# Fitting a minibinder to a fungal HEAT repeat protein

A protein surface that mixes greasy side chains with charged ones poses a chemical problem: a binder must cover the nonpolar patches without burying polar groups that then have no partner. The target here, a HEAT repeat domain-containing protein from the Fusarium oxysporum species complex, presented such a surface on a largely helical site. The structures and binding effects below, however plausible, are predictions and were not measured.

Target sequence, possibly one domain of the protein: MSPENTDPLAGLDSIDWSQLSHAYSPANDVPHLLKNLQSADPKVYKTAFDKCWPNIYHHGSRYSASVEAVPFLYALLDSPGTNDRESLLYLIVSLAIGHPDWAVPNGIDIQEWEKHLAGMDPEDRDYAMKELKAYETVERGLSSLLRCLNEDSASMRANATHALAFFQRQSAASRVDLLDRLS

Starting minibinder, 71 residues: MLFFLFTEEERKKLFKALAKDYKELREDIKKNKGKNSEMKKEILKRLFHSIKFFAQRFGLADLFYKFMDDQ

Structure prediction before any mutation:
Amino acid sequence: MSPENTDPLAGLDSIDWSQLSHAYSPANDVPHLLKNLQSADPKVYKTAFDKCWPNIYHHGSRYSASVEAVPFLYALLDSPGTNDRESLLYLIVSLAIGHPDWAVPNGIDIQEWEKHLAGMDPEDRDYAMKELKAYETVERGLSSLLRCLNEDSASMRANATHALAFFQRQSAASRVDLLDRLS
Amino acid sequence: MLFFLFTEEERKKLFKALAKDYKELREDIKKNKGKNSEMKKEILKRLFHSIKFFAQRFGLADLFYKFMDDQ
């Protein structure tokens, strides 16, 4: 009997990925890619990551499949068996912030982002709303990001700090942890 | 805005932590030509722009100048 088999991808197959999109097509391939990110084989992992990346993060664009993938990416990040936590965090943070990396107004200030959206025509606004949803979905994983502030890896700490600086609504909640890592 | 949540002293501490992480990541990239080196270079670029951005928004031009001199 396996008393504690917690699958970080539980619930993956309950989503109809054919009704979601990524950069190139309906997102039918995303569940398979996410499953392969669990592989202990670095080549299987890298192949899956190299395909997953441009599908759900294409030159700063995010899609409905990007939004739905985020909780599973966080679950993989927090899983003890994960092959490459650095690349997962890099993808998660990219999904929040988009392209260009430091571009404002939308990466730092929700009020500026909302003002930007209000000035768009409806088609562009619908597209941009998926990007805002991706940002908000990454924001909901705040606890995972806060844990990354204590990692030995400088890339993990840098990525997490960078992301947390962009979550205006979480500034009060993250402030103490950010300052504590500095002491 | 983010500045309104941090005192001047806290802004300086955050800036210095970011600068330290930048230096450590840069050294890791130099010493380790292995796994994820291209991704780490992209993270380094993002961090540089964040440091510059925070210096501008936090009024920390002197600290940014020193950071640039150390590079």
């Amino acid at each position: 009997m396996s008393p504690e088999n917690t699958d970080p991808l539980a619930g993956l197959d309950s989503i109809d990925w054919s009704q979601l999109s990524h950069a190139y097509s309906p997102a039918n391939d995303v569940p398979h890619l996410l499953k392969n990110l669990q592989s202990a084989d670095p080549k299987v992992y890298k192949t899956a990551f190299d395909k997953c990346w441009p599908n759900i993060y294409h030159h700063g664009s995010r899609y409905s499949a990007s939004v739905e993938a985020v909780p599973f990416l966080y679950a993989l990040l927090d899983s003890p068996g994960t092959n490459d936590r650095e690349s997962l965090l890099y993808l998660i943070v990219s999904l929040a912030i988009g392209h260009p990396d430091w571009a404002v107004p939308n990466g730092i200030d929700i009020q500026e982002w909302e003002k930007h959206l209000a000035g768009m025509d409806p088609e562009d606004r619908d597209y941009a709303m998926k990007e805002l949803k991706a940002y908000e979905t990454v924001e909901r994983g705040l606890s995972s990001l806060l844990r990354c502030l204590n990692e030995d890896s400088a890339s993990m700490r840098a990525n997490a700090t960078h992301a947390l600086a962009f979550f205006q609504r979480q500034s009060a909640a993250s402030r103490v942890d950010l300052l504590d890592r500095l002491s | 805005m983010l500045f309104f949540l941090f005192t001047e002293e806290e802004r300086k501490k955050l800036f210095k932590a970011l600068a330290k992480d930048y230096k450590e990541l840069r050294e890791d990239i130099k010493k380790n030509k292995g796994k994820n080196s291209e991704m780490k270079k992209e993270i380094l670029k993002r961090l540089f722009h964040s440091i510059k951005f925070f210096a501008q928004r936090f009024g920390l031009a002197d600290l940014f100048y020193k950071f640039m001199d150390d590079q």

In the starting model, the binder's first helix lay along target residues from Ser155 to Leu182, with salt bridges to Arg157, Arg175 and Arg181. Its second helix rested on the target's Tyr90 and His162. Each round mutated the running best and was judged against it.

## The N-terminal loop and the contact with target Tyr90

Round 1 introduced L5F, and the predicted effect was neutral. In the binder's N-terminal loop, Leu5 had touched the target's Ser171 and made a backbone hydrogen bond to Arg175. Phenylalanine exchanged these for contact with target Ala172, apparently an even trade. The starting design remained the running best.

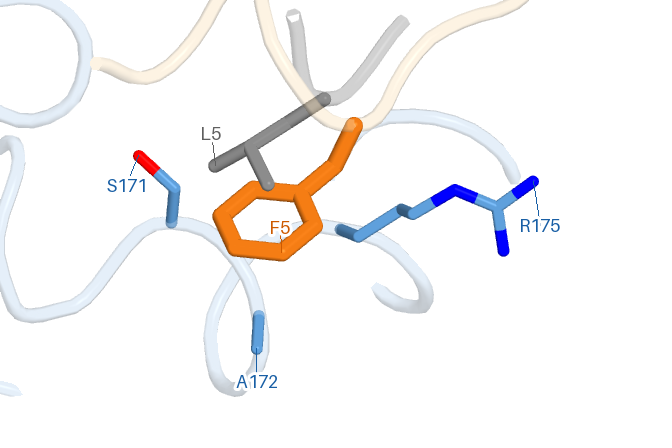
L5F beside target Ser171, Ala172 and Arg175, with the old side chain in gray, the new one in orange and target residues in blue. Dashes in these pictures mark polar contacts in a single prediction; the text counts only contacts that most of the models share.

E42F, in round 2, was predicted to leave stability about the same. Glu42 in the binder's second helix lay against the target's Tyr90, and so did the phenylalanine. Aromatic rings can pair favorably, but this one found no additional partner, and it was not kept.

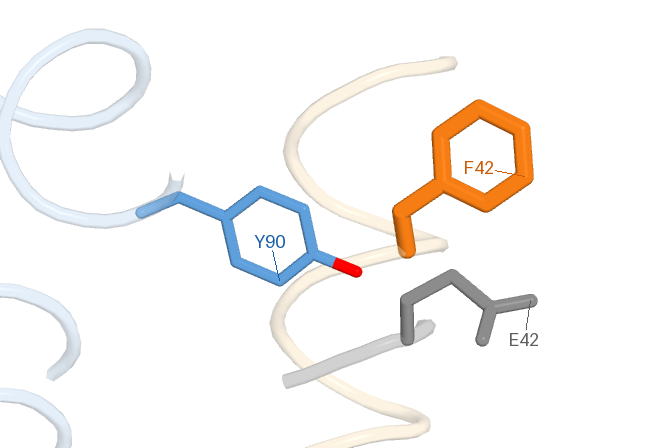
E42F and target Tyr90.

## The first helix and target Arg157 and Thr161

Round 3 combined A17I+L25P and was predicted to destabilize the complex. In the binder's first helix, Ile17 reached target Arg181 as well as Leu182, which alanine already touched. Pro25, however, only grazed target Ala154, whereas leucine had rested on Ser155. The binder shifted, losing the salt bridge from its Glu24 to target Arg157 and the hydrogen bond from its Asn36 to target Asp84. Proline lacks the amide hydrogen that a helix relies on, making it the likelier cause, though neither mutation was tested alone. Both were discarded.

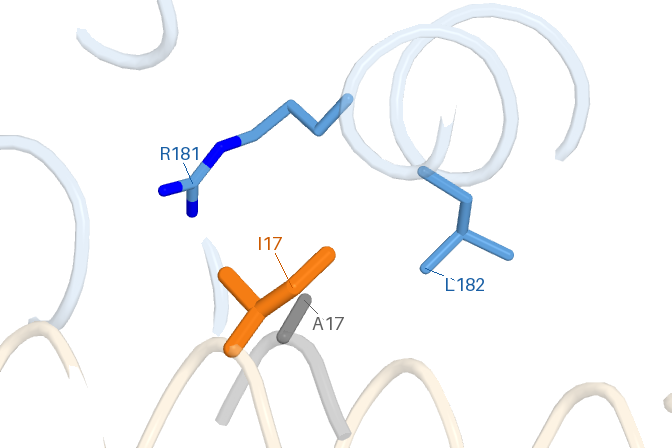
A17I with target Arg181 and Leu182.

For E24R in round 4, the predicted effect was negative. The binder's Glu24 had formed a salt bridge with the target's Arg157, and the mutation put a positive charge beside that arginine. Turning attraction into repulsion probably explains the result. Glutamate stayed.

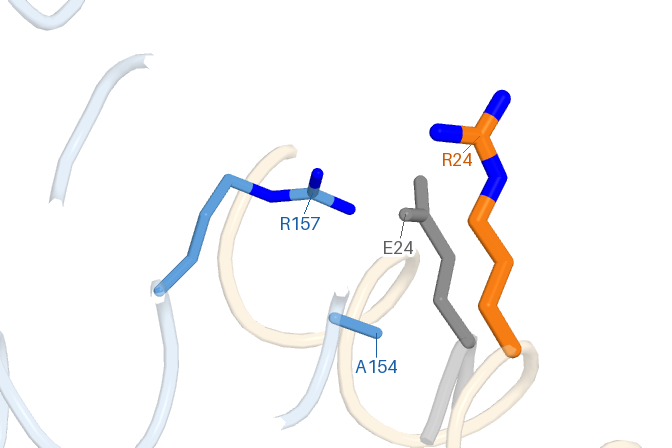
E24R near target Ala154 and Arg157.

Round 5 brought L18Y, which was predicted to stabilize the complex. Leu18 in the binder's first helix had touched target Thr161, and the longer tyrosine also reached Ala165. Nearby, the binder's Asp21 lost its salt bridge to target Arg157 but gained a hydrogen bond to Thr161, and both it and binder Leu25 settled against target Ala158. The benefit may have come from this local resettling as much as from the ring itself. The mutant became the running best.

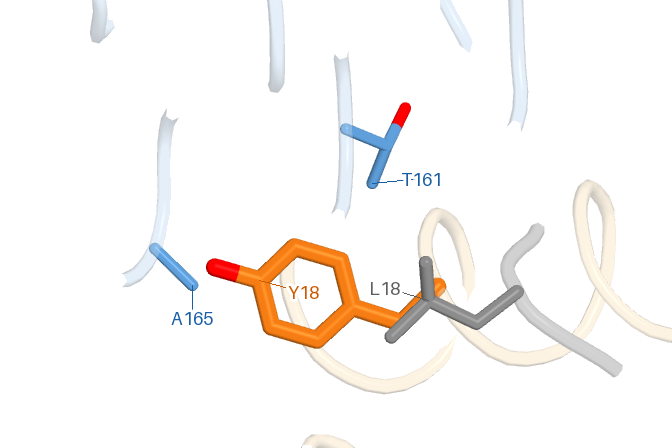
L18Y with target Thr161 and Ala165.

With D21N in round 6, the predicted effect was positive. The binder's Asp21 had touched target Ala158, hydrogen-bonded to Thr161 and formed a salt bridge with Arg181. Asparagine kept the hydrogen bond, gave up the salt bridge and lay against target Arg157. A neutral amide is less costly to remove from water than a carboxylate, which may have outweighed the lost ion pair. Asn21 joined Tyr18 in the running best.

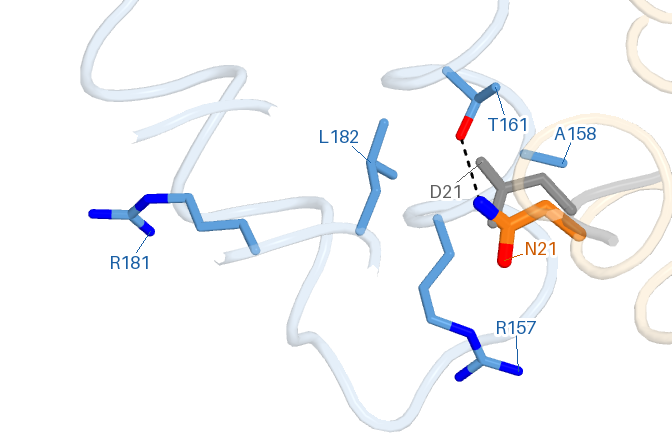
D21N among target Arg157, Ala158, Thr161, Arg181 and Leu182.

## The target's leucine patch and the middle of the site

Round 7 paired F6Y+L14F, with no clear change in predicted stability. In the binder's loop, Tyr6 kept the phenylalanine's contact with target Arg175 but lost that with Leu179. In its first helix, Phe14 extended the leucine's coverage of target Leu178 and Leu179 to Leu182. A loss and a gain may have cancelled, or neither may have mattered much. The pair was not retained.

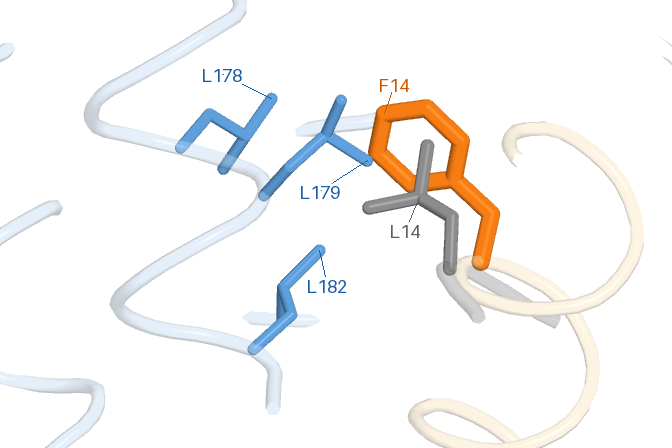
L14F against target Leu178, Leu179 and Leu182.

The predicted effect of Y18E, in round 8, was neutral. In the model of the running best, the binder's Tyr18 now touched only target Thr161, and glutamate did the same. This suggested that the aromatic ring was dispensable, at least with Asn21 present. Tyrosine nevertheless stayed, since nothing was gained.

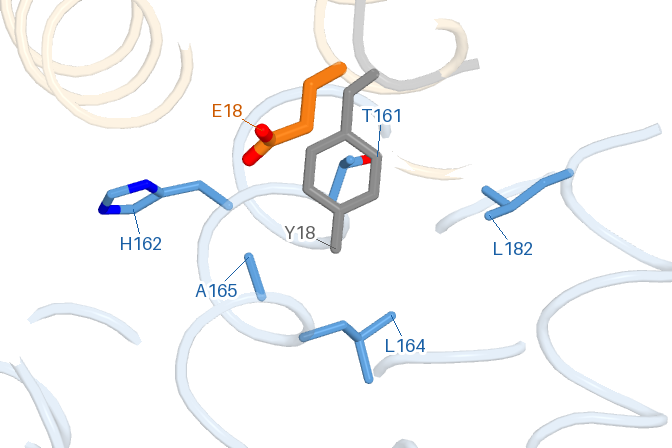
Y18E near target Thr161, His162, Leu164, Ala165 and Leu182.

Round 9 tested I43L, which was predicted neither to stabilize nor to destabilize the complex. Ile43 in the binder's second helix sat against the target's Tyr90, Ala158 and Asn159. Leucine kept the contacts with Tyr90 and Asn159 and touched Ser155 in place of Ala158. The two isomers seemed to fill this space about equally well, and isoleucine remained.

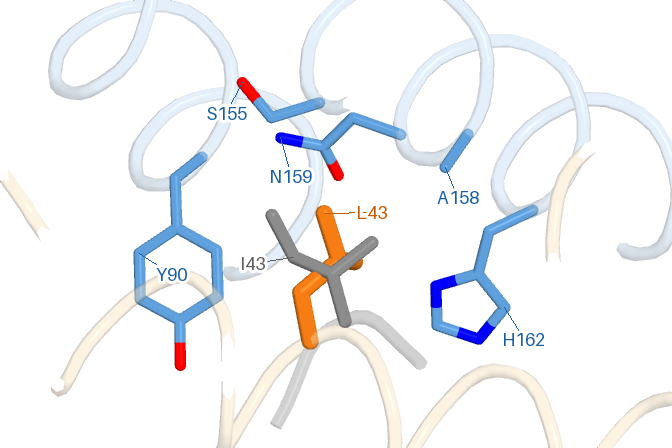
I43L among target Tyr90, Ser155, Ala158, Asn159 and His162.

Y18N followed in round 10 and made little predicted difference. Like tyrosine and glutamate, the binder's Asn18 touched target Thr161. All of these side chains carry a polar group that leucine lacks, so polarity may suit this position. Leucine was never retested alongside Asn21, however, which leaves that inference tentative. The running best kept Tyr18.

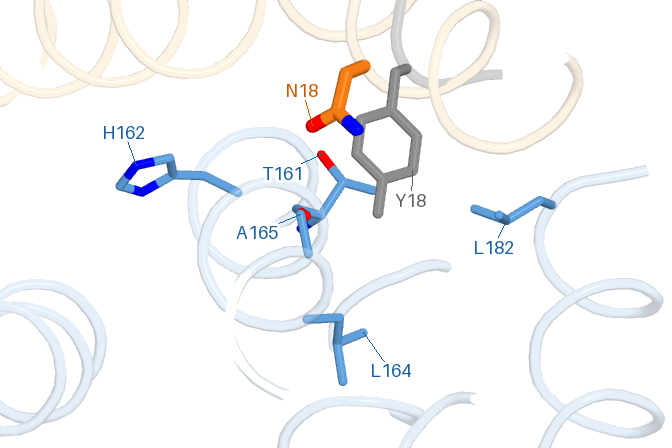
Y18N near target Thr161, His162, Leu164, Ala165 and Leu182.

## The second helix and neighboring first-helix contacts

In round 11, E42I left predicted stability essentially unchanged. The binder's Ile42 lay against target Tyr90 just as glutamate had, and no other contacts changed. With acidic, aromatic and aliphatic side chains performing alike, this position appeared indifferent to chemistry. Glu42 was retained.

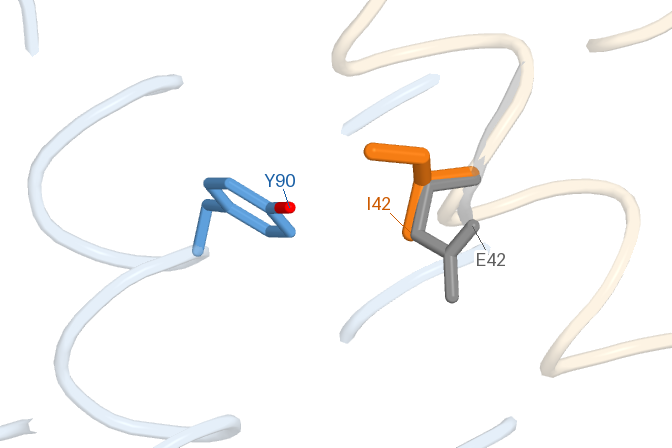
E42I and target Tyr90.

Round 12 made E24D+S50T, a combination predicted to stabilize the complex. In the binder's first helix, the shorter Asp24 preserved the salt bridge to target Arg157. In the second, Thr50 kept serine's hydrogen bond to target His162 and added contact with Pro105, plausibly through its extra methyl group. The binder's Tyr18 also gained a hydrogen bond to the backbone of target Thr161. Each mutation adjusted size while preserving a polar interaction, but their contributions could not be separated. Both entered the running best.

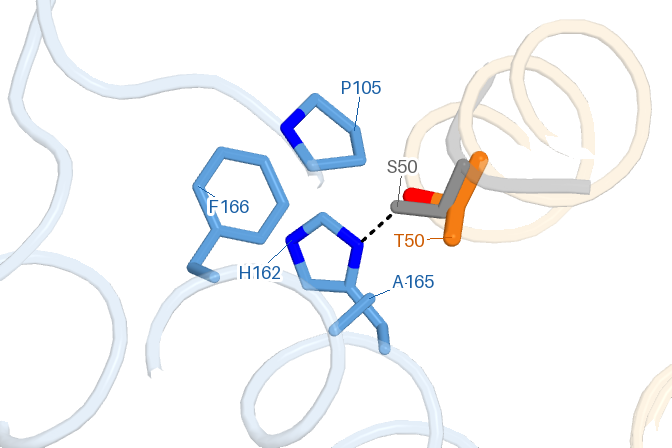
S50T with target Pro105, His162, Ala165 and Phe166.

For F48L in round 13, the predicted effect was negligible. Neither phenylalanine nor leucine at this position in the binder's second helix made lasting contact with the target, so there was little to gain directly. Small contact changes elsewhere brought no evident benefit, and Phe48 stayed.

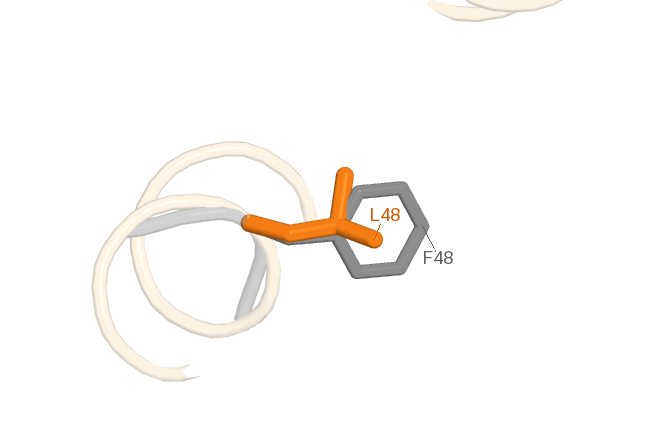
L48 in place of phenylalanine (F48L), with no target residue close enough to be drawn.

## The edges near target Arg175 and Ala154

Round 14 tried L5R, and predicted stability held about level. The binder's Leu5 had been touching target Ala172, whereas Arg5 made a backbone hydrogen bond to target Arg175. That bond needs no particular side chain, and leucine had made it in the starting model. The mutation was not carried forward.

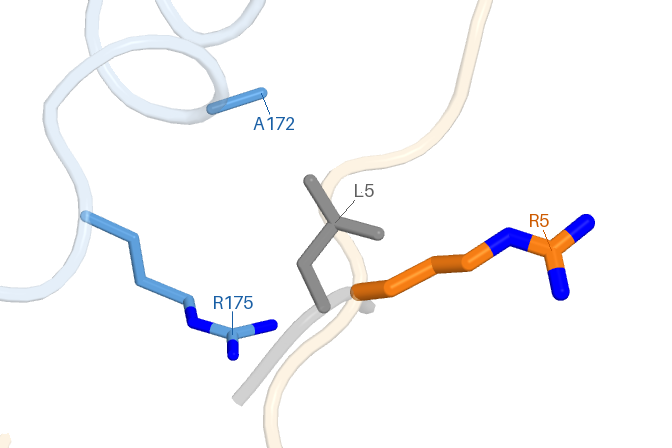
L5R beside target Ala172 and Arg175.

L5D+D28E, in round 15, had a neutral predicted effect. The binder's Asp5 gave up leucine's contact with target Ala172 and only brushed Arg175, forming no salt bridge. In the first helix, Glu28 kept aspartate's contact with target Ala154 but brought its negative charge near target Glu86. Meanwhile, binder Lys35 gained a salt bridge to target Asp84, which may have offset the repulsion. Neither mutation was kept.

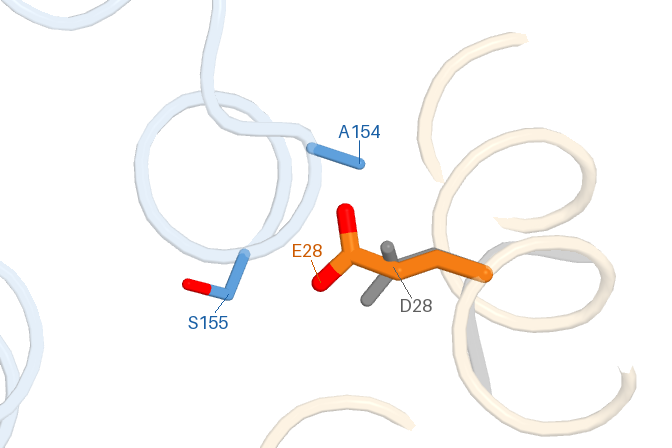
D28E near target Ala154 and Ser155.

## What the target asks of a binder

The best design overall came from round 12 and carried L18Y+D21N+E24D+S50T. Its predicted binding was far better than that of the starting design, and its interface was modelled with confidence.

Final sequence: MLFFLFTEEERKKLFKAYAKNYKDLREDIKKNKGKNSEMKKEILKRLFHTIKFFAQRFGLADLFYKFMDDQ

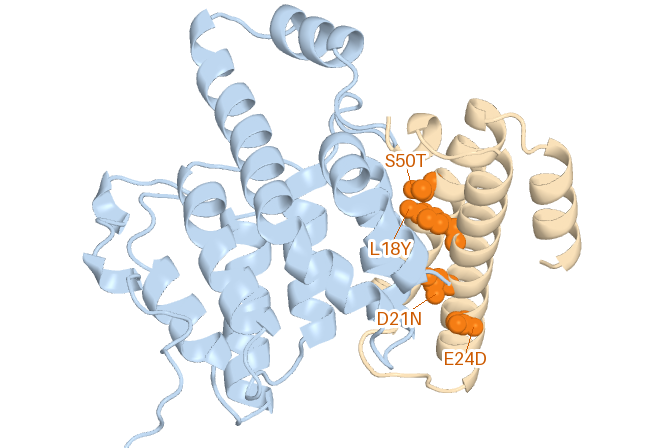
The final complex, with the target in pale blue, the binder in pale orange and the side chains that differ from the start as orange spheres.

The predictions favor well-matched polar groups along the target's Arg157, Thr161 and His162. Binder position 24 should be acidic, to pair with Arg157. At position 21, neutral asparagine was preferred to aspartate as a hydrogen-bond partner for Thr161. Tyrosine at 18 outperformed leucine, although glutamate and asparagine later matched it. Threonine at 50 bonded to His162 while touching Pro105, but its advantage was seen only together with Asp24.

Nonpolar contacts surrounded this center in the final model. The binder's Phe6, Leu14 and Ala17 covered the target's Leu179 and Leu182, while its Leu25, Ile43 and Leu47 gathered around target Ala158. Binder Met39 and Arg46 lay against target Tyr90. Binder Glu10 paired with target Arg175, and binder Asn36 with target Asp84, though these pairings were never tested by mutating them.

The predictions argue against a positive charge facing target Arg157 and, less certainly, against proline within the binder's first helix. They showed no reward for the substitutions tried at binder positions 5, 42 and 48, or for extra hydrophobic bulk at 5 and 42 in particular. What they favor is keeping the nonpolar framework while tuning the charge and size of the side chains that face the target's polar center.